Scientist: The target is chloramphenicol acetyltransferase from Rhodobacterales.

Target sequence: MERSSVAVGRFTYGHDRMTVRQWKESANLRIGDFCSVAKGLTVFLGGGHRTDWITTFPFGHIFAEELGGTGIVGHPTTRGGVTIGSDVWIASNVTIFSGVATGDGAVIGGNATVTRDVGPFEGWAGNPARKIRDRF

Starting binder: MSRRELERRAERAFRRHSRALGEFFELFEEIAARGGGSPEAEELLDELEARALRRHRRWIRAALRVEAN

Predicted structure:
């Protein structure tokens, strides 16, 4: 059976409340160990292009036009999967787009929209999300 | 100690970590919204982060005790 899979590591909490929006059956979500995930996490899998996500995500359609004018908000990926490392802290109402990798020990502030890879032990916030500090 | 007692302790540890993390994120997001923080705000953020990490380690230890029993 070909399906997208969700694999979650040991002692990760809060992920049971997340919404996974799946565009195609070829993408996977992996979350490592010891993560703290607040309510309202939305993860987009599949598609490979932002326009695929925008047509299925209500705010993305409106904000993509305003944020990018005639351009594209962020860059599509062709792989569609999402990886979240270990020891990651994710605040409320975060959105993570397909193709994004979030490194070990990252922190992501509330209401953030993550369209680019987050490095290990980096703190990111905003819409669109950007790095605002290193941890430690 | 019974497994049920260990689970209650792990739940309390998780809640304490979660609250400390909320305090960290409140300041973290305020600093982000302002485009930076004063040296005092950055120092407080480091303190809140350290507290959340200490609570995180306590929760992990409590959770490992539940798993072992």
């Amino acid at each position: 059976m070909e399906r997208s899979s969700v694999a979650v590591g040991r002692f990760t909490y809060g992920h049971d409340r997340m919404t996974v929006r799946q565009w195609k059956e070829s993408a996977n979500l992996r979350i490592g160990d010891f993560c703290s995930v607040a309510k309202g996490l939305t993860v987009f899998l599949g598609g490979g292009h932002r326009t695929d996500w925008i047509t299925t995500f209500p705010f993305g359609h409106i904000f993509a036009e305003e944020l990018g004018g005639t351009g594209i908000v962020g860059h599509p990926t062709t792989r569609g999967g999402v990886t979240i490392g270990s020891d990651v802290w994710i605040a409320s109402n975060v959105t993570i787009f397909s193709g994004v990798a979030t490194g070990d020990g990252a922190v992501i502030g509330g209401n953030a929209t993550v369209t680019r890879d987050v490095g290990p032990f980096e703190g990111w916030a905003g819409n669109p999300a950007r790095k605002i500090r290193d941890r430690f | 100690m019974s497994r049920r007692e260990l689970e209650r302790r792990a739940e309390r540890a998780f809640r304490r970590h979660s609250r400390a993390l909320g305090e960290f994120f409140e300041l973290f997001e305020e600093i982000a919204a302002r485009g930076g923080g004063s040296p005092e705000a950055e120092e407080l953020l480091d303190e809140l982060e350290a507290r959340a990490l200490r609570r995180h380690r306590r929760w992990i230890r409590a959770a490992l005790r539940v798993e072992a029993n």

All structures and binding effects here are computed predictions, not experimental findings.

The first mutant combines p.Phe28His and p.Glu49Met. In binder helix 1, Phe28 rests against the target's Val107, Gly109, Gly123, Trp124, Ile132 and Arg133. In helix 2, Glu49 forms salt bridges with target Arg133 and Arg135. Does the pair compromise recognition?

Colleague: Yes, predicted recognition is severely compromised, and no reliable binding pose emerges. A hydrophobic ring and a negative charge go together, so neither can be blamed alone.

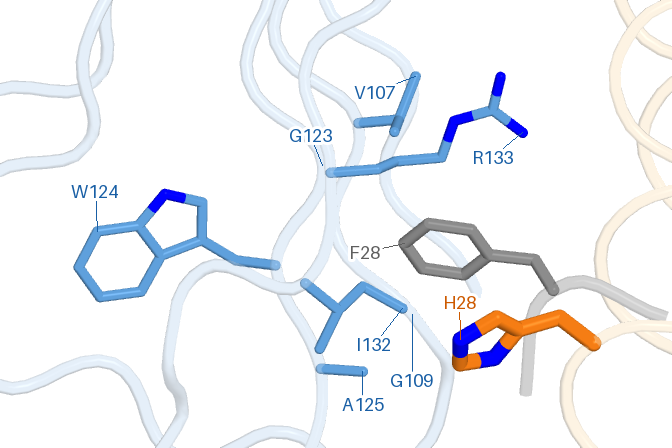
The p.Phe28His mutant is laid onto the earlier pose near target Val107, Trp124 and Ile132, with the old side chain gray, the new one orange and target residues blue. The close-ups each come from a single predicted structure, whose polar contacts are dashed; the text counts only contacts that most of the models share.

Scientist: Binder His56, in helix 2, lies against target Phe34 and hydrogen-bonds to its backbone. Does p.His56Lys leave binding intact?

Colleague: Yes, and it improves predicted binding. Lysine keeps both interactions and adds a hydrogen bond to target Ser36, while binder His17 gains contact with target Tyr13. A long, flexible amine probably suits this loop site better. This mutant becomes the parent sequence.

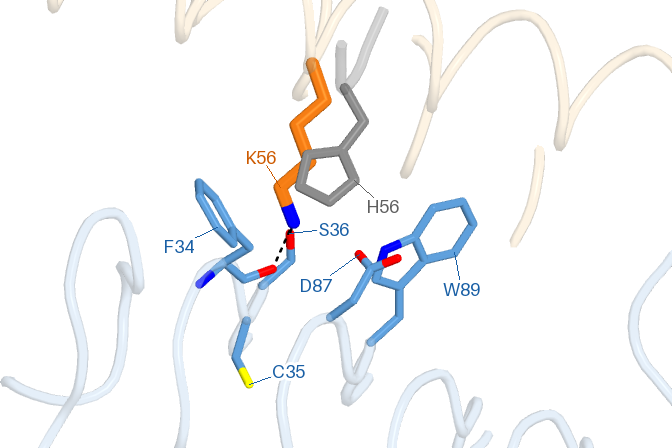
Binder p.His56Lys is shown with target Phe34, Ser36 and Asp87.

Scientist: Binder Glu42, in helix 2, pairs with target Arg133. Could you check whether p.Glu42Asp gives the target a stronger partner than the parent sequence?

Colleague: No, a weaker one is predicted. The salt bridge survives, so the contacts don't explain the decline.

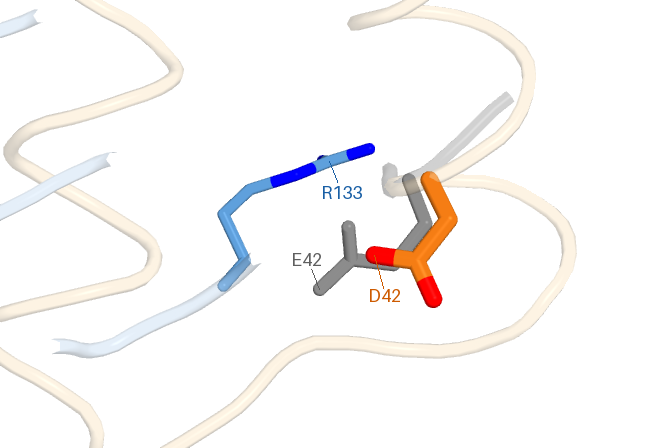
Binder p.Glu42Asp is shown with target Arg133.

Scientist: Back to binder Phe28, on the target patch around Val107, Trp124 and Ile132. Is p.Phe28Gln an upgrade?

Colleague: No, a large predicted downgrade. Glutamine only grazes target Val107, Gly109 and Ile132. A flexible polar chain seems a poor substitute for a broad ring on this mostly nonpolar surface.

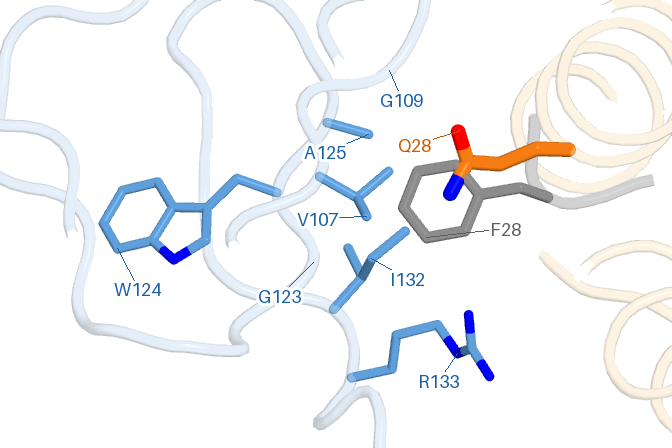
Binder p.Phe28Gln is shown with target Val107, Gly109 and Ile132.

Scientist: Does p.Phe28Val, which puts a nonpolar side chain on that patch, compromise recognition?

Colleague: Yes, severely, in the prediction. Valine merely brushes target Gly109, Ala125 and Ile132. Hydrophobicity apparently isn't enough without the size to cover the patch.

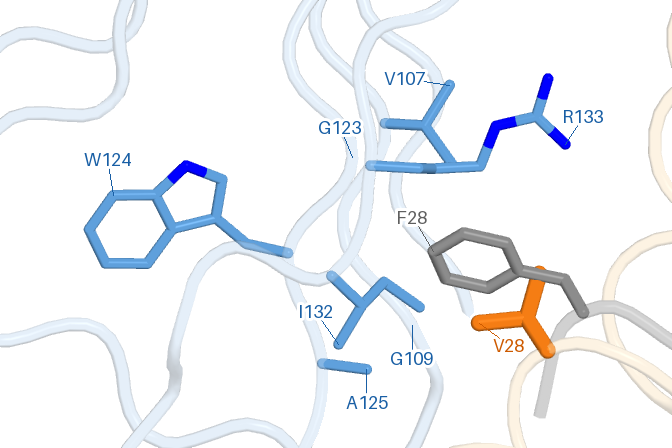
Binder p.Phe28Val is shown with target Gly109, Ala125 and Ile132.

Scientist: Binder Phe25, a turn earlier in helix 1, touches target Trp89, Ile90, Ala91, Val107 and Gly109. Does p.Phe25Leu leave binding intact?

Colleague: No, it greatly impairs predicted binding. Leucine retains only Ala91, and binder Lys56 loses its bond to target Ser36. The flat ring probably spans these target loops in a way that a branched chain cannot.

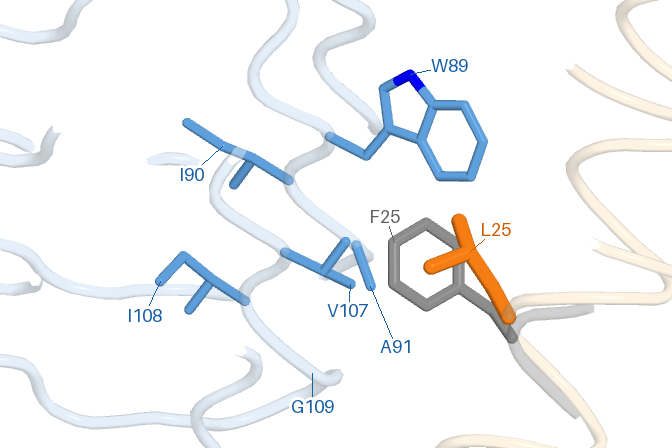
Binder p.Phe25Leu is shown with target Trp89, Ala91 and Val107.

Scientist: Both binder phenylalanines, 25 and 28, touch target Val107 and Gly109. Would p.Phe25Leu with p.Phe28Leu make a stronger partner?

Colleague: No, a far weaker one is expected, with no dependable pose. Leucine at 25 is already costly alone, so this says little about leucine at 28.

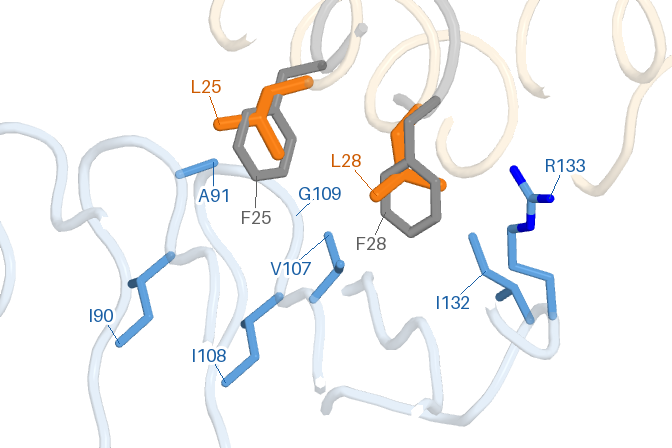
Binder p.Phe25Leu and p.Phe28Leu are shown with target Ala91, Val107, Gly109 and Ile132.

Scientist: Binder Leu45, in helix 2, leans on target Arg133. Is p.Leu45Glu an upgrade?

Colleague: No, a predicted downgrade. Glutamate keeps the packing and forms a salt bridge with Arg133, but binder Glu42 loses its own. With binder Asp46 also nearby, another acid may simply compete for the same arginine.

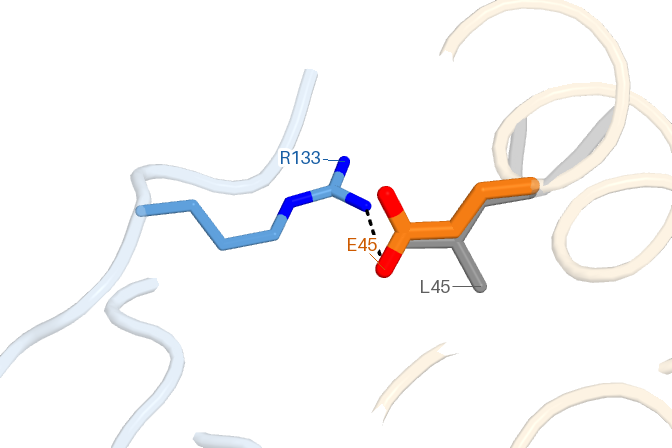
Binder p.Leu45Glu is shown with target Arg133.

Scientist: Take the binder's two rings covering the target from Trp89 to Ile132 again. Does p.Phe25Ile with p.Phe28Ile compromise recognition?

Colleague: Yes, predicted recognition suffers badly, and the binder finds no convincing placement. Compact, branched side chains probably cannot replace that aromatic surface, though their separate effects are unknown.

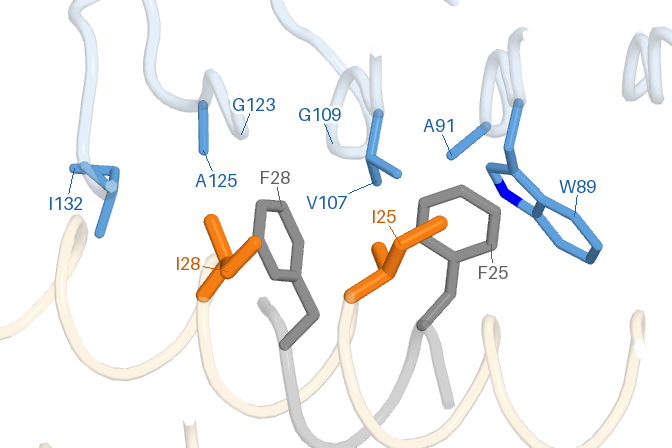
Binder p.Phe25Ile and p.Phe28Ile are shown with target Trp89, Val107 and Ile132.

Scientist: Binder His17, in helix 1, packs against and hydrogen-bonds to target Tyr13. Binder Glu47, in helix 2, has no lasting target contact. Does p.His17Tyr with p.Glu47Arg leave binding intact?

Colleague: Yes, and predicted binding improves. Tyr17 stays against target Tyr13 and hydrogen-bonds to target Trp89 instead, while Arg47 makes no consistent contact. Binder Lys56 gives up its bond to target Ser36. Tyrosine's longer reach may help, but neither substitution is isolated. Both join the parent sequence.

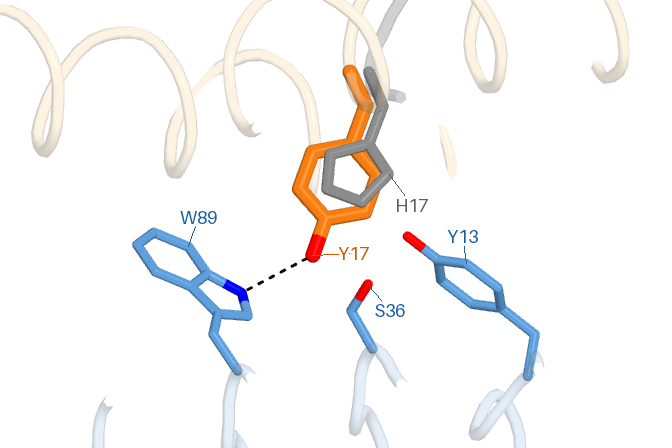
Binder p.His17Tyr is shown with target Tyr13, Ser36 and Trp89.

Scientist: Binder Glu49 now lies against target Trp89 and Arg135, with salt bridges to Arg133 and Arg135. Could you check whether p.Glu49Asp makes a stronger partner?

Colleague: Yes, a stronger one is predicted. Aspartate keeps the Trp89 contact and the Arg135 salt bridge, but lets go of Arg133. Binder Leu53, Lys56 and Arg57 all gain contact with target Phe63, so the shorter acid may let helix 2 settle more favorably. The parent sequence takes this substitution too.

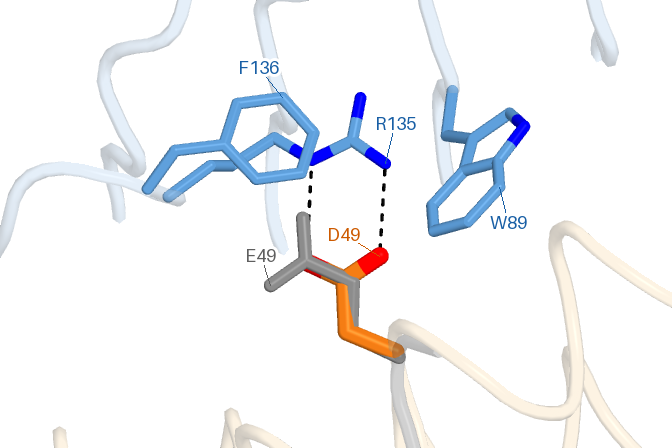
Binder p.Glu49Asp is shown with target Trp89, Arg135 and Phe136, with the old binder laid onto the new pose.

Scientist: Binder Lys56 now touches target Phe34 and Phe63, bonds to the Phe34 backbone and pairs with target Asp87. Is p.Lys56Asp an upgrade?

Colleague: No, a large predicted downgrade. Aspartate loses those interactions and puts a negative charge near Asp87. The pose shifts, and binder Leu53 leaves target Phe63. Both repulsion and lost reach probably contribute.

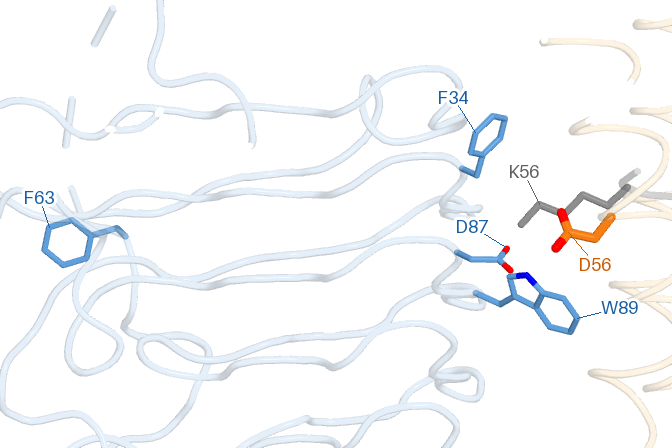
Binder p.Lys56Asp is shown with target Phe34, Phe63 and Asp87.

Scientist: Binder Phe25 currently covers target Trp89, Ala91, Val107 and Gly109. Does p.Phe25Ala compromise recognition?

Colleague: Yes, predicted recognition falls sharply. Alanine touches only Trp89, and binder Tyr17, Asp49 and Ala52 lose their interactions with that tryptophan. The ring seems to help seat its neighbors as well as filling its own site.

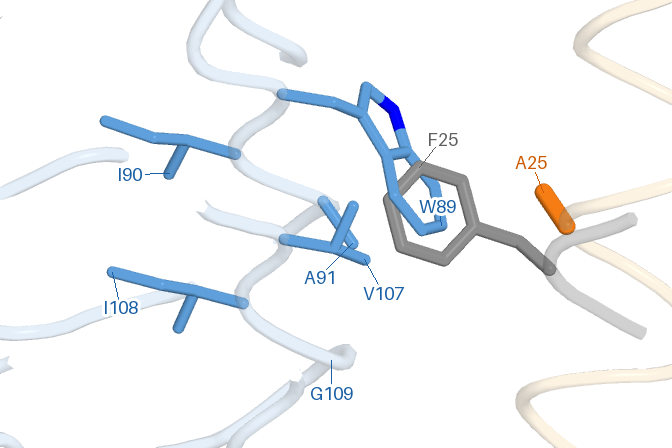
Binder p.Phe25Ala is shown with target Trp89, Ala91, Val107 and Gly109.

Scientist: Next door in helix 1, binder Phe24 contacts target Trp89 and Val107. Does p.Phe24Leu leave binding intact?

Colleague: No, modelled binding is greatly impaired. Leucine keeps Trp89 but misses Val107, and binder Tyr17, Asp49 and Leu53 lose packing contacts too. A ring is probably needed to span both target residues.

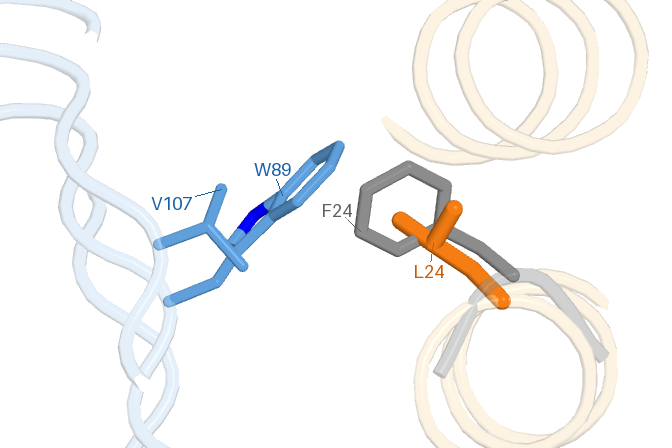
Binder p.Phe24Leu is shown with target Trp89 and Val107.

Scientist: Binder Lys56 engages target Phe34, Phe63 and Asp87, while binder Leu64, late in helix 2, touches target Phe11 and Glu66. Would p.Lys56Ser with p.Leu64Val make a stronger partner?

Colleague: No, a much weaker one is predicted. Serine makes no lasting contact, and valine keeps only Phe11. The result fits a need for length and positive charge at 56, but either substitution could contribute.

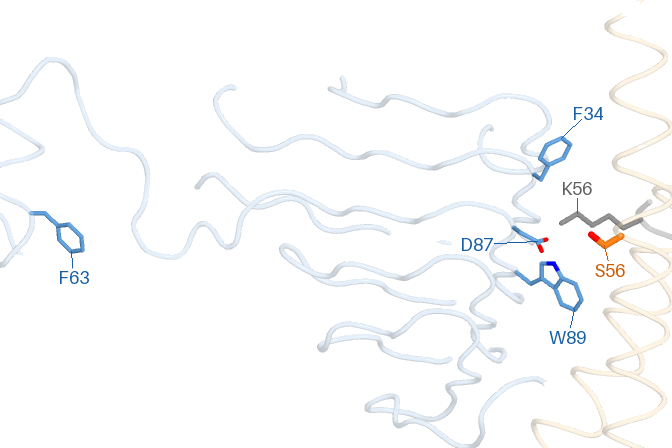
Binder p.Lys56Ser is shown with target Phe34, Phe63 and Asp87.

Scientist: Binder Phe28 still sits on the target patch of Val107, Trp124 and Ile132. Is p.Phe28Trp an upgrade?

Colleague: No, a predicted downgrade, though milder than with glutamine or valine. Tryptophan reaches the same target residues, but binder Phe25 and Glu29 lose their packing against target Gly109. The larger ring may cover the patch at the cost of nudging its neighbors away.

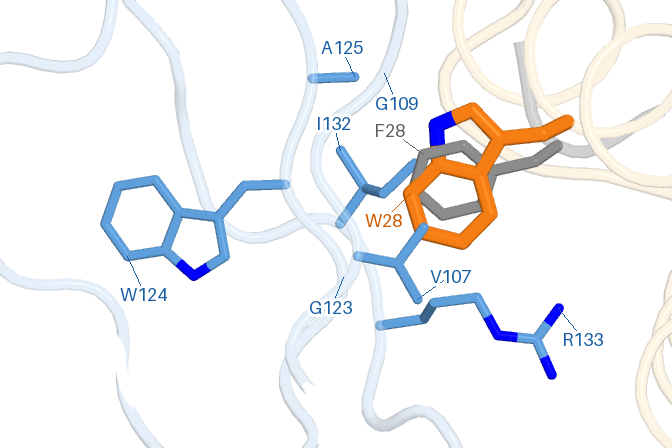
Binder p.Phe28Trp is shown with target Val107, Gly109, Trp124 and Ile132.

Scientist: Does p.Phe25Tyr compromise recognition, with a hydroxyl added to the binder ring that lies on target Trp89, Ala91, Val107 and Gly109?

Colleague: Yes, predicted recognition is severely compromised, and no trustworthy pose remains to inspect. The site may lack room or a bonding partner for the hydroxyl. Together with leucine and alanine, this suggests a close fit to phenylalanine.

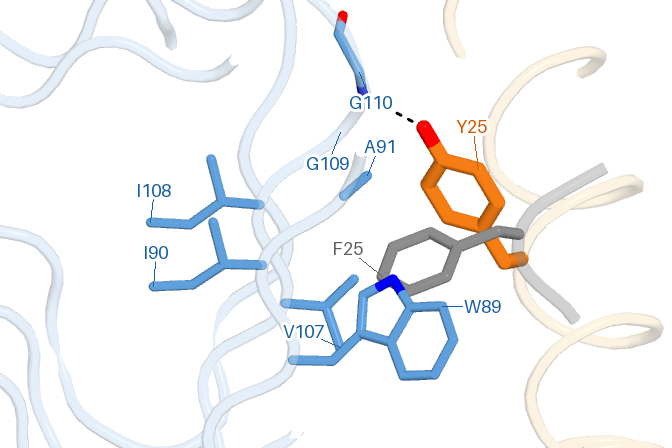
Binder p.Phe25Tyr is shown with target Trp89, Ala91, Val107 and Gly109.

Scientist: In helix 1, binder Tyr17 touches target Tyr13 and bonds to Trp89. Binder Glu29 touches target Gly109 and bonds to the Gly110 backbone. Does p.Tyr17Gln with p.Glu29Gln leave binding intact?

Colleague: No, it greatly impairs predicted binding. Gln17 trades both partners for a hydrogen bond to target Ser36. Gln29 keeps its backbone bond but packs against Gly110 instead, and binder Leu53 and Lys56 lose target Phe63. Losing the ring may matter, but the two effects can't be separated.

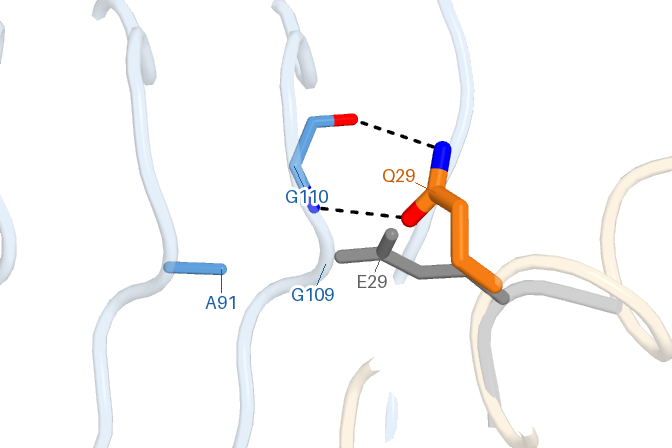
Binder p.Glu29Gln is shown with target Ala91, Gly109 and Gly110.

Scientist: Which design is best overall?

Colleague: The one carrying p.His17Tyr, p.Glu47Arg, p.Glu49Asp and p.His56Lys. It is predicted to bind far better than the starting binder, with a confidently modelled interface.

Final binder: MSRRELERRAERAFRRYSRALGEFFELFEEIAARGGGSPEAEELLDRLDARALRRKRRWIRAALRVEAN

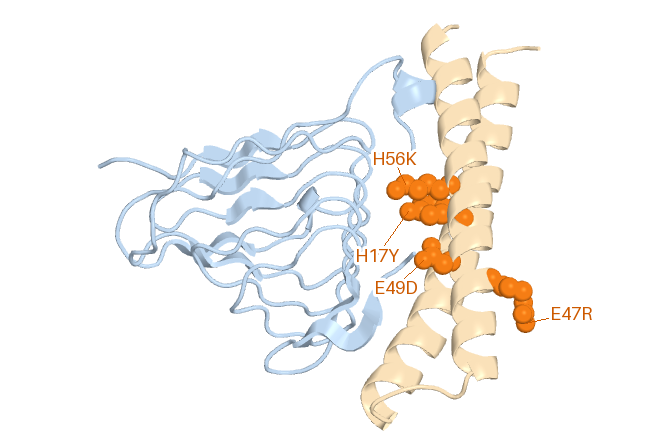
The final complex has the target in pale blue and the binder in pale orange, with side chains that differ from the start as orange spheres.

Scientist: What does this target want from a binder?

Colleague: The predictions favor phenylalanines at binder positions 24, 25 and 28, covering the target surface around Trp89, Val107, Gly109 and Ile132. Smaller side chains fare badly there, and even tyrosine at 25 or tryptophan at 28 falls short. Tyrosine at 17, reaching target Tyr13 and Trp89, also looks favorable, though it only appears alongside Arg47.

On helix 2, they favor a long, positive lysine at 56 beside target Phe34 and Asp87, and a short aspartate at 49 for target Arg135. Near target Arg133, they prefer glutamate at 42 and leucine at 45. They argue against shrinking the aromatic core, placing an acid beside Asp87, or crowding another acid around Arg133.